Nanobody substitutions at a mixed polar and nonpolar site on an MmcB-related protein

The site on this target, the DNA repair protein MmcB-related protein from Alphaproteobacteria, places charged and polar side chains beside prolines and small nonpolar groups, across helices and loops. A binder must cover the nonpolar surface without stranding the charges, which give up water when buried. The binder here is a 114-residue nanobody (VHH), and both chains are numbered sequentially as shown, not by an antibody scheme. All structures are computed, and every stated effect on binding rests on a calculated interface score rather than an experiment.

Target sequence: MGYAPLAEVTLPNGRRADLMALGRKGDIIIVEVKSGLEDFRIDRKWPDYAPYCDGFYFAVAPYFPEGILPDEPGLIVADAFGGAVIREAPVAPLAPARRKALTLAFARLGAMRAAGVKADTL

Starting nanobody: QVQLVESGGGLVQVGGSLRLSCVVSGSVFDLGLMGWYRQAPGKRREMVADITFAGSANYAGSVKGRFTISRDNAKKTSYLQMNNVKPEDTGVYYCRLRDFTEYWGQGTQVTVSS

Modelled complex:
């Protein structure tokens, strides 16, 4: 979908993002996957991702009961064949200096992984 | 440009309470992880507590239940409430701000007297 993804990214605040993706326009999204029954417990720490993205999404399987999740984040429903955005995330644009720093860190992490260097922290 | 200034340290009796403050200056906006570390003489600096911008707190096991970290994002300030202090809590307490770069304060002395 025009986004360049990195999986399993550790943010500077210690939170680990399942997926962080950079769009062609420089927008950055974070996606947290919720798939199991134990994932039904509310993760109240999801606001910790907001400083590191323009939009935050939960991604769930089609049978996942949506009422368990907070209704502020975006929502993606995904299966083995693809995903659909059910609710667009509210856009909270990163400040320009922060976007620059985050984009640079994203690019460096991606480059290190492409070179075979083990890295997961921004 | 970014400065962290600790305050509130001093002498406290065993079992007493003390509140440390850390003010961040030289930045208009701060979304980083704020934390408190301490160093006793002859020991390594150790994490005491940290707190994310959204308020998620973590504690070292030795202080859990006795210390509380909080932050006021409008004032760019973090607080460490130290209750039921022990002699082992004696040391220099340092404020830390971590985002893409980390910054440290100069430290404030806490001395627990019997």
């Amino acid at each position: 979908m025009g986004y360049a993804p990195l999986a399993e990214v550790t943010l500077p605040n210690g939170r680990r993002a399942d997926l962080m993706a950079l769009g062609r326009k420089g927008d950055i999204i974070i996606v947290e996957v919720k798939s199991g029954l134990e994932d039904f417990r509310i993760d109240r720490k999801w606001p910790d991702y907001a400083p590191y993205c323009d939009g935050f999404y939960f991604a769930v399987a089609p049978y996942f009961p949506e009422g368990i999740l907070p209704d502020e984040p975006g929502l993606i429903v995904a299966d083995a064949f693809g995903g659909a955005v059910i609710r667009e995330a509210p856009v909270a644009p990163l400040a320009p200096a922060r976007r620059k720093a985050l984009t640079l860190a994203f690019a460096r992490l991606g480059a290190m992984r492409a070179a075979g260097v083990k890295a997961d922290t921004l | 440009q970014v400065q962290l200034v600790e305050s509130g340290g001093g002498l406290v009796q065993v079992g007493g309470s003390l509140r440390l403050s850390c003010v961040v200056s030289g930045s208009v906006f701060d979304l980083g992880l704020m934390g408190w570390y301490r160093q006793a003489p002859g020991k390594r600096r150790e994490m005491v507590a940290d707190i994310t911008f959204a308020g998620s707190a973590n504690y070292a096991g030795s202080v859990k239940g006795r210390f509380t970290i909080s932050r006021d994002n409008a004032k760019k300030t973090s607080y460490l409430q130290m209750n039921n202090v022990k002699p082992e809590d004696t040391g220099v307490y340092y404020c830390r701000l971590r985002d893409f770069t980390e910054y440290w304060g100069q430290g404030t002395q806490v001395t627990v007297s019997s």

Substitutions always refer to the binder. Each design is made from, and compared with, the best design so far.

Design 1. T52I in CDR2 with D99P in CDR3 is far inferior by the score. In the starting design, binder Thr52 hydrogen-bonds to target Asp48, while binder Asp99 hydrogen-bonds to target Tyr52 and forms a salt bridge with target Arg98. Neither new side chain can make such bonds, and proline also constrains the backbone. The variant has no reliable docked model, so the two effects cannot be separated.

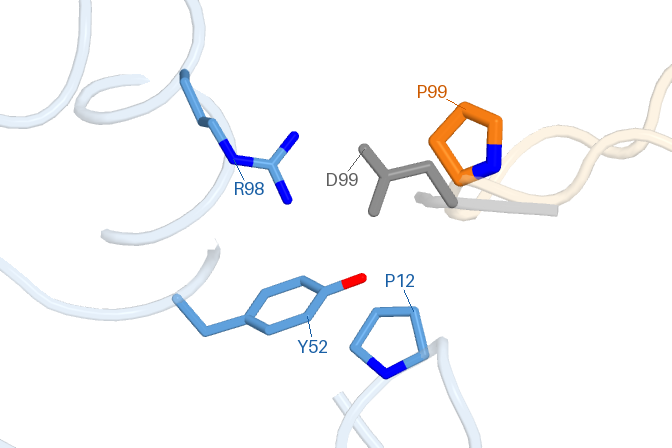
D99P, with the variant laid onto the earlier pose near target Pro12, Tyr52 and Arg98; in close-ups the old side chain is gray, the new one orange and target residues blue. Dashes in these pictures mark polar contacts in a single prediction; only those that persist from model to model count as bonds in the text.

Design 2. Pairing L33F in CDR1 with T52I gives a much poorer predicted binder. Binder Leu33 originally rests against target Asn13, where a phenyl ring may be too bulky, and isoleucine again removes the hydroxyl that bonds to target Asp48. The binding position is uncertain, and either substitution could be responsible.

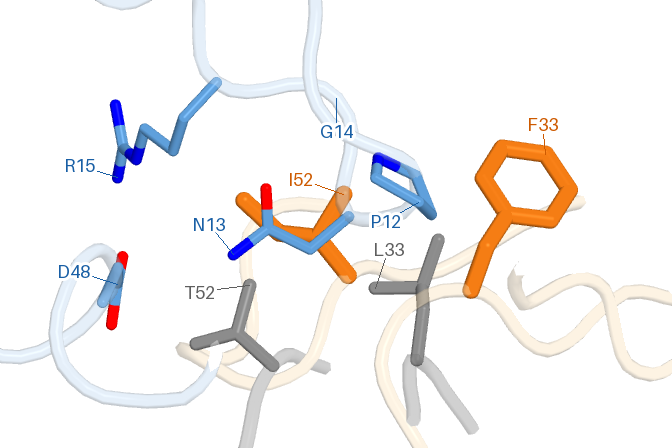
T52I and L33F near target Pro12, Asn13, Arg15 and Asp48.

Design 3. F53L in CDR2 underperforms severely in silico. Binder Phe53 lies against target Pro51, a common pairing of aromatic and proline rings. Leucine is also nonpolar, yet the variant cannot be placed with confidence, and the contacts do not explain so large a loss.

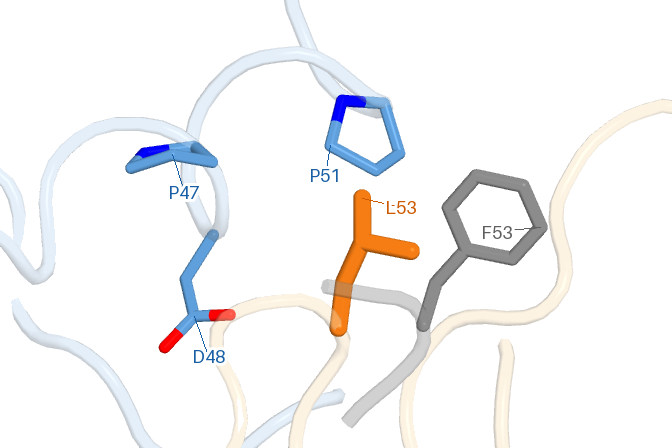
F53L near target Pro47, Asp48 and Pro51.

Design 4. L31K in CDR1 with S56N in CDR2 is superior by the score. Binder Lys31 keeps leucine's contacts with target Pro51 and Arg98, presumably through its hydrocarbon stem. Binder Asn56 gives up serine's contact with target Lys45, but retains the hydrogen bond to target Asp48 and now packs against that residue too. Binder Phe29 also gains contacts with target Ala97 and Arg98. Closer packing may explain the gain, though neither substitution is tested alone. Both are carried forward.

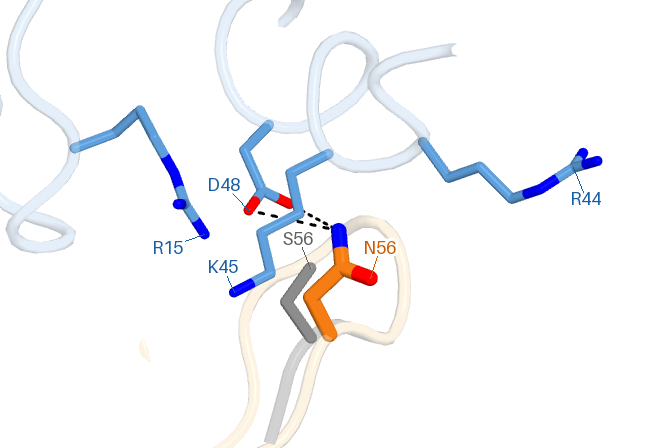
S56N near target Arg15, Arg44, Lys45 and Asp48.

Design 5. With F29L in CDR1 and N56E, predicted binding is far poorer. Binder Phe29 covers target Ala97, Arg98 and Ala101, whereas leucine reaches only Arg98. Binder Glu56 trades the hydrogen bond to target Asp48 for a salt bridge with target Arg15 and contact with Lys45. The binder's CDR2 gains backbone hydrogen bonds to target Asp48 but loses packing on Pro47 and Pro51, and binder Lys31 leaves target Arg98. The new bonds apparently do not offset the lost contacts.

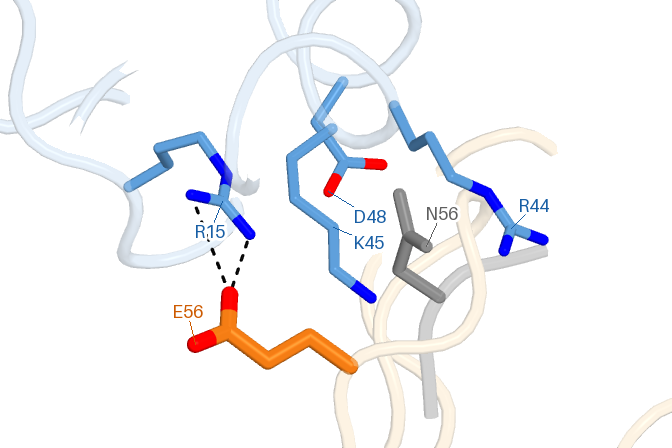
N56E near target Arg15, Arg44, Lys45 and Asp48.

Design 6. F29D together with R98K in CDR3 outperforms the best design so far in silico. Binder Asp29 gives up phenylalanine's contacts with the two alanines, but still packs against target Arg98 and adds a salt bridge to it. Binder residue 98 only grazes target Pro12, whether arginine or lysine. The new charge pair is the likelier source of the gain, although this is an inference. Both substitutions are retained.

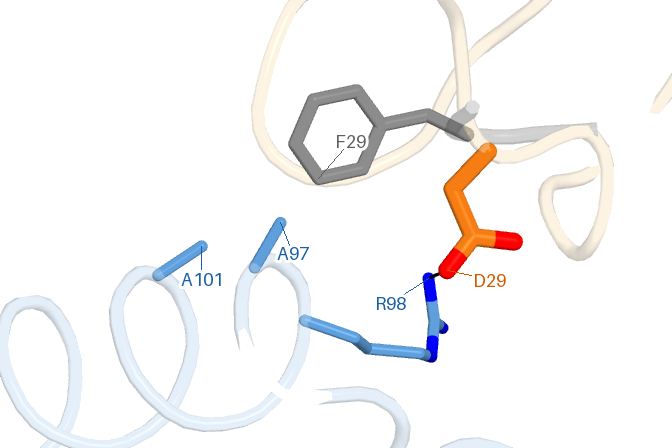
F29D near target Ala97, Arg98 and Ala101.

Design 7. The combination of K31D and L33Q is far inferior by the score. Binder Asp31 preserves the contacts with target Pro51 and Arg98 and forms a further salt bridge to the arginine, while Gln33 nearly loses leucine's contact with target Asn13. Binder Asp29 and Asp99 already pair with target Arg98, so a third carboxylate may mainly crowd like charges together. The lost packing at position 33 could equally be the cause.

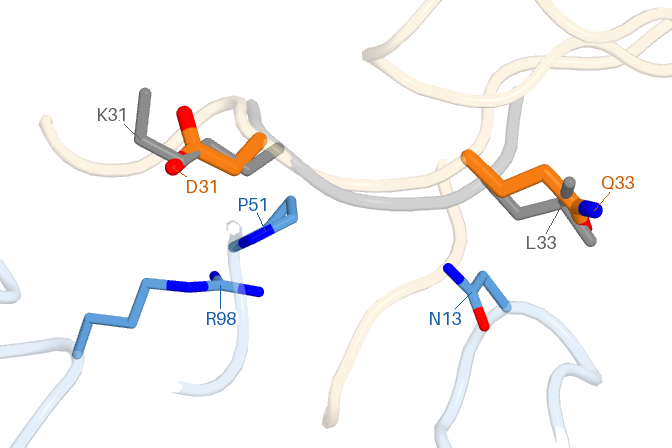
K31D and L33Q near target Asn13, Pro51 and Arg98.

Design 8. A54H with N56R, both in CDR2, yields a poorer predicted binder. Binder Ala54 packs against target Pro47 and Asp48; histidine instead touches Pro47 and Pro51 and hydrogen-bonds to the Pro47 backbone. Binder Arg56 replaces asparagine's hydrogen bond to target Asp48 with a salt bridge and reaches target Lys45. These contacts look favorable and do not explain the result, though added bulk or a positive charge beside Lys45 may carry a cost.

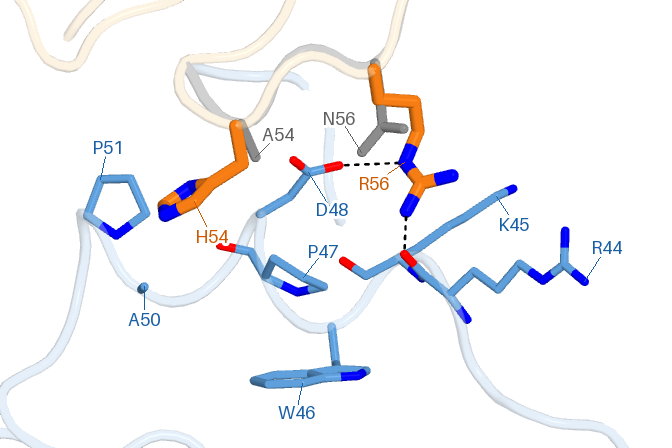
A54H and N56R near target Lys45, Pro47, Asp48 and Pro51.

Design 9. D29Y plus F100T in CDR3 underperforms by a wide margin in silico. Binder Tyr29 loses the salt bridge to target Arg98 and finds no stable partner. Binder Phe100 spans target Pro12, Tyr52, Arg98, Ala101, Leu102 and Ala105, of which threonine reaches only Ala101 and Leu102. A charge pair and a broad nonpolar contact disappear together, and both losses may contribute.

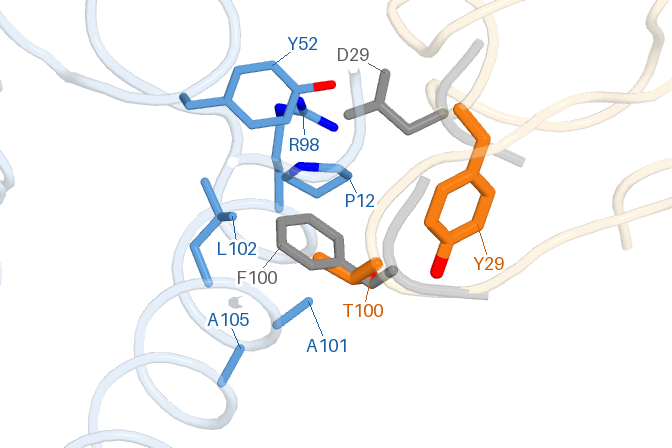
F100T and D29Y near target Pro12, Tyr52, Arg98, Ala101, Leu102 and Ala105.

Design 10. T52N with A54S makes a much poorer predicted binder. Binder Thr52 and Ala54 both lie against target Asp48, and the alanine also touches Pro47. Both replacements can donate hydrogen bonds, but no dependable model of the complex emerges. This suggests that polarity alone is insufficient here and that shape also matters.

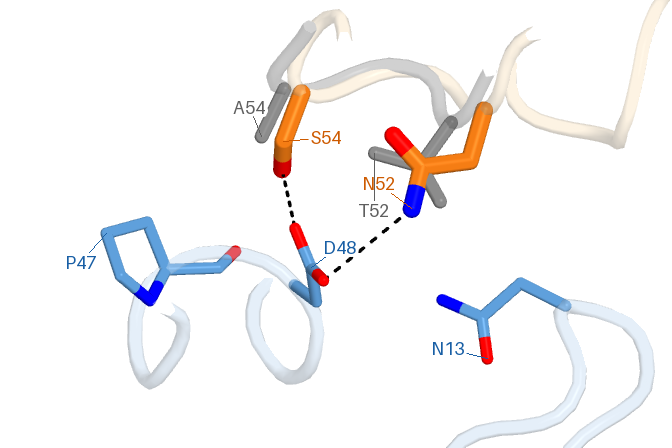
A54S and T52N near target Asn13, Pro47 and Asp48.

Design 11. D99N alone is far inferior by the score. Asparagine is nearly the size of aspartate but is neutral. It makes a hydrogen bond to target Arg98 in place of the salt bridge, and the bond to target Tyr52 is lost. The carboxylate, which can accept hydrogen bonds from both residues, therefore appears important.

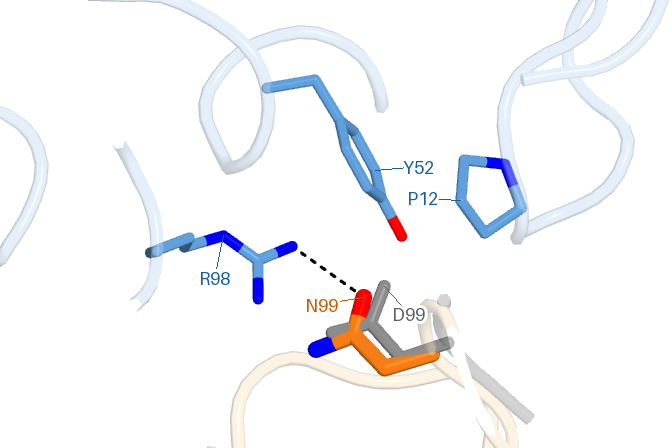
D99N near target Pro12, Tyr52 and Arg98.

Design 12. F53V gives a better predicted binder. Valine makes only marginal contact with target Pro51, where phenylalanine packs, and binder Ala54 loses its contact with target Asp48. The contacts thus account for neither this gain nor its contrast with leucine in design 3. A short, branched side chain might suit the loop's conformation, but that is conjecture. Val53 is carried forward.

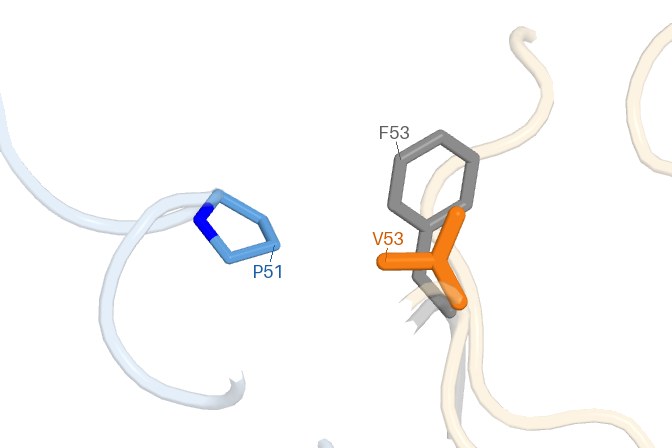
F53V near target Pro51.

Design 13. V53I with A54G strongly underperforms in silico. Isoleucine restores packing on target Pro51, while glycine gives up alanine's contact with target Pro47 and makes a backbone hydrogen bond to Asp48. Binder Asn56 no longer packs against target Asp48, nor binder Phe100 against target Ala105. Added bulk at position 53 or added flexibility at 54 may shift the fit.

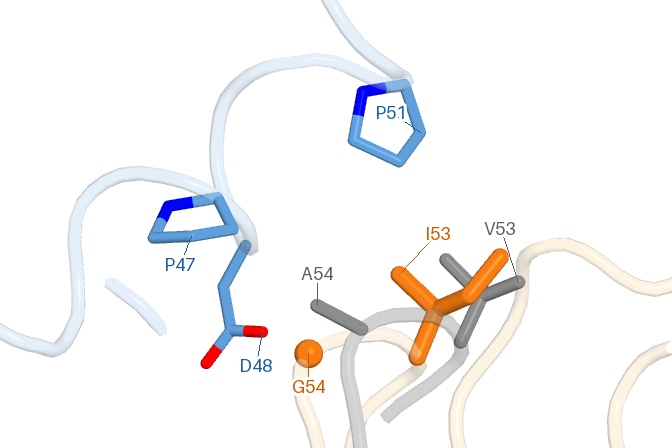
A54G and V53I near target Pro47, Asp48 and Pro51.

Design 14. By the score, D99Q is far inferior to the best design so far. Like asparagine, glutamine hydrogen-bonds to target Arg98 but loses the salt bridge and the bond to target Tyr52. Contacts also lapse between binder Lys31 and target Pro51, and between binder Phe100 and target Ala105. A longer amide seems no replacement for the negative charge.

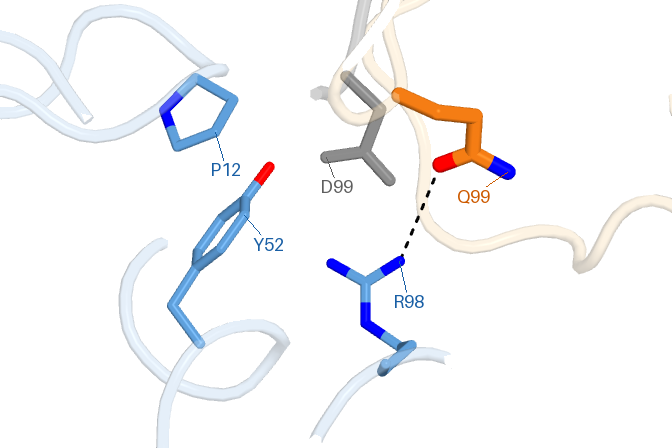
D99Q near target Pro12, Tyr52 and Arg98.

Design 15. K98I leaves predicted binding essentially unchanged. Lysine and isoleucine both just brush target Pro12, which suggests that a positive charge at this binder position contributes little to the interface. Lys98 remains in the best design so far.

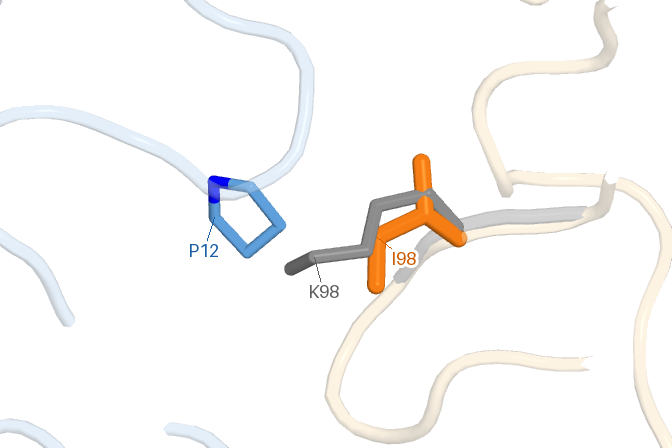
K98I near target Pro12.

Design 16. F100A produces a far poorer predicted binder. The phenyl ring covers target Pro12, Tyr52, Ala101, Leu102 and Ala105, whereas alanine scarcely reaches Ala101. Binder Asp29 also loses packing on target Arg98, and binder Lys31 on target Pro51. This single substitution indicates that the ring fills a largely nonpolar patch and may help hold CDR1 against the target.

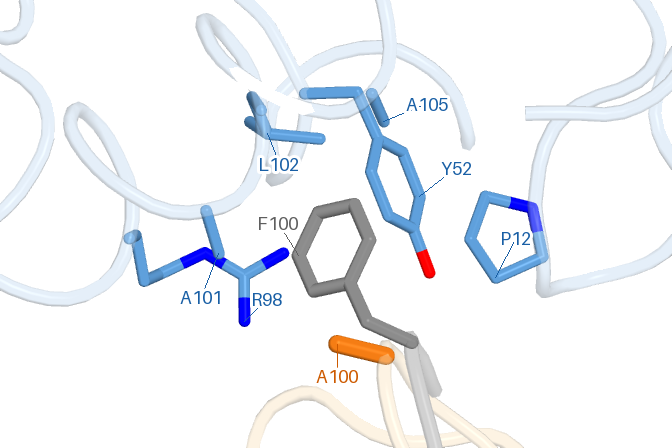
F100A near target Pro12, Tyr52, Arg98, Ala101, Leu102 and Ala105.

Design 17. T52D with F100Y underperforms heavily in silico. Aspartate would put a negative charge where binder Thr52 bonds to target Asp48, and tyrosine would add a hydroxyl at the nonpolar patch that binder Phe100 occupies. Either could be unfavorable, but the docking is too uncertain to show which.

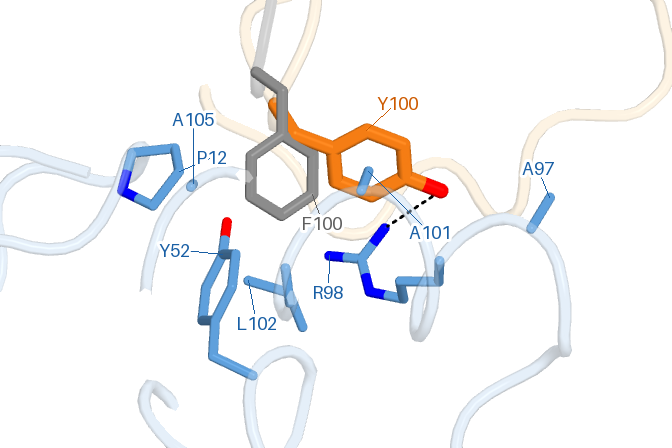
F100Y near target Pro12, Tyr52, Arg98, Ala101, Leu102 and Ala105.

Design 18. K98Y combined with D99N is far inferior by the score. Binder Lys98 has little contact to lose, whereas Asp99 bonds to both target Tyr52 and Arg98. The variant yields no trustworthy pose. Since D99N alone causes a large predicted loss in design 11, it may suffice as an explanation, and the effect of tyrosine remains unknown.

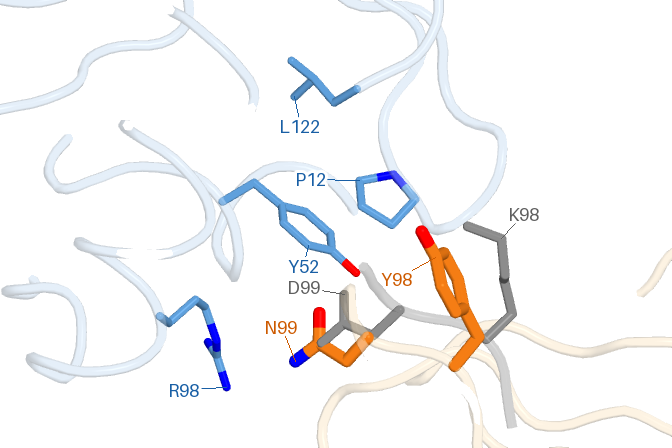
D99N and K98Y near target Pro12, Tyr52, Arg98 and Leu122.

The best design overall is design 12, which carries F29D, L31K, F53V, S56N and R98K. It is a far better predicted binder than the starting nanobody, and its interface is modelled with confidence.

Final nanobody: QVQLVESGGGLVQVGGSLRLSCVVSGSVDDKGLMGWYRQAPGKRREMVADITVAGNANYAGSVKGRFTISRDNAKKTSYLQMNNVKPEDTGVYYCRLKDFTEYWGQGTQVTVSS

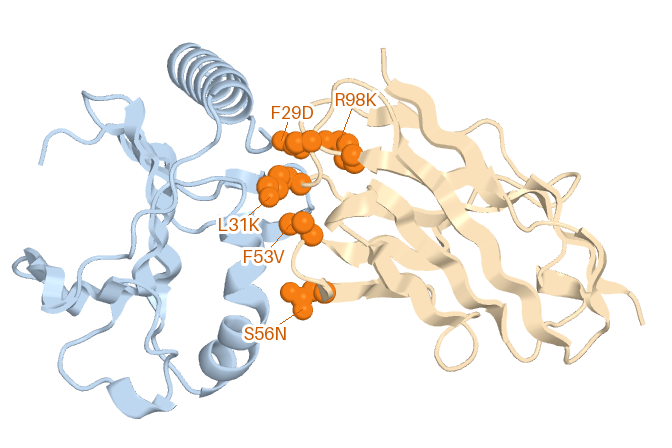
The final complex, with the target pale blue, the binder pale orange and side chains that differ from the start as orange spheres.

The predictions favor a binder anchored by two adjacent CDR3 residues. Position 99 calls for aspartate, which pairs with target Arg98 and hydrogen-bonds to target Tyr52. Position 100 calls for a large nonpolar ring, here phenylalanine, over target Pro12, Tyr52, Ala101, Leu102 and Ala105. Single substitutions argue against a neutral amide at 99 and a small side chain at 100.

Around target Asp48, the predictions favor compact, neutral hydrogen-bond donors, binder Thr52 and Asn56, with Ala54 against target Pro47. In CDR1 they favor Asp29 as a second partner for target Arg98, Lys31 along target Pro51 and Arg98, and Leu33 against target Asn13. These preferences are less certain because they come from paired substitutions. At binder position 53, valine is favored over phenylalanine and leucine is disfavored, for reasons the contacts do not reveal, while position 98 accepts lysine or isoleucine about equally.

The predictions also caution against replacing binder Thr52 and against adding salt bridges indiscriminately. Designs with a charged residue at binder position 56, or a further acid at 31, gain such a bridge and are still poorer predicted binders.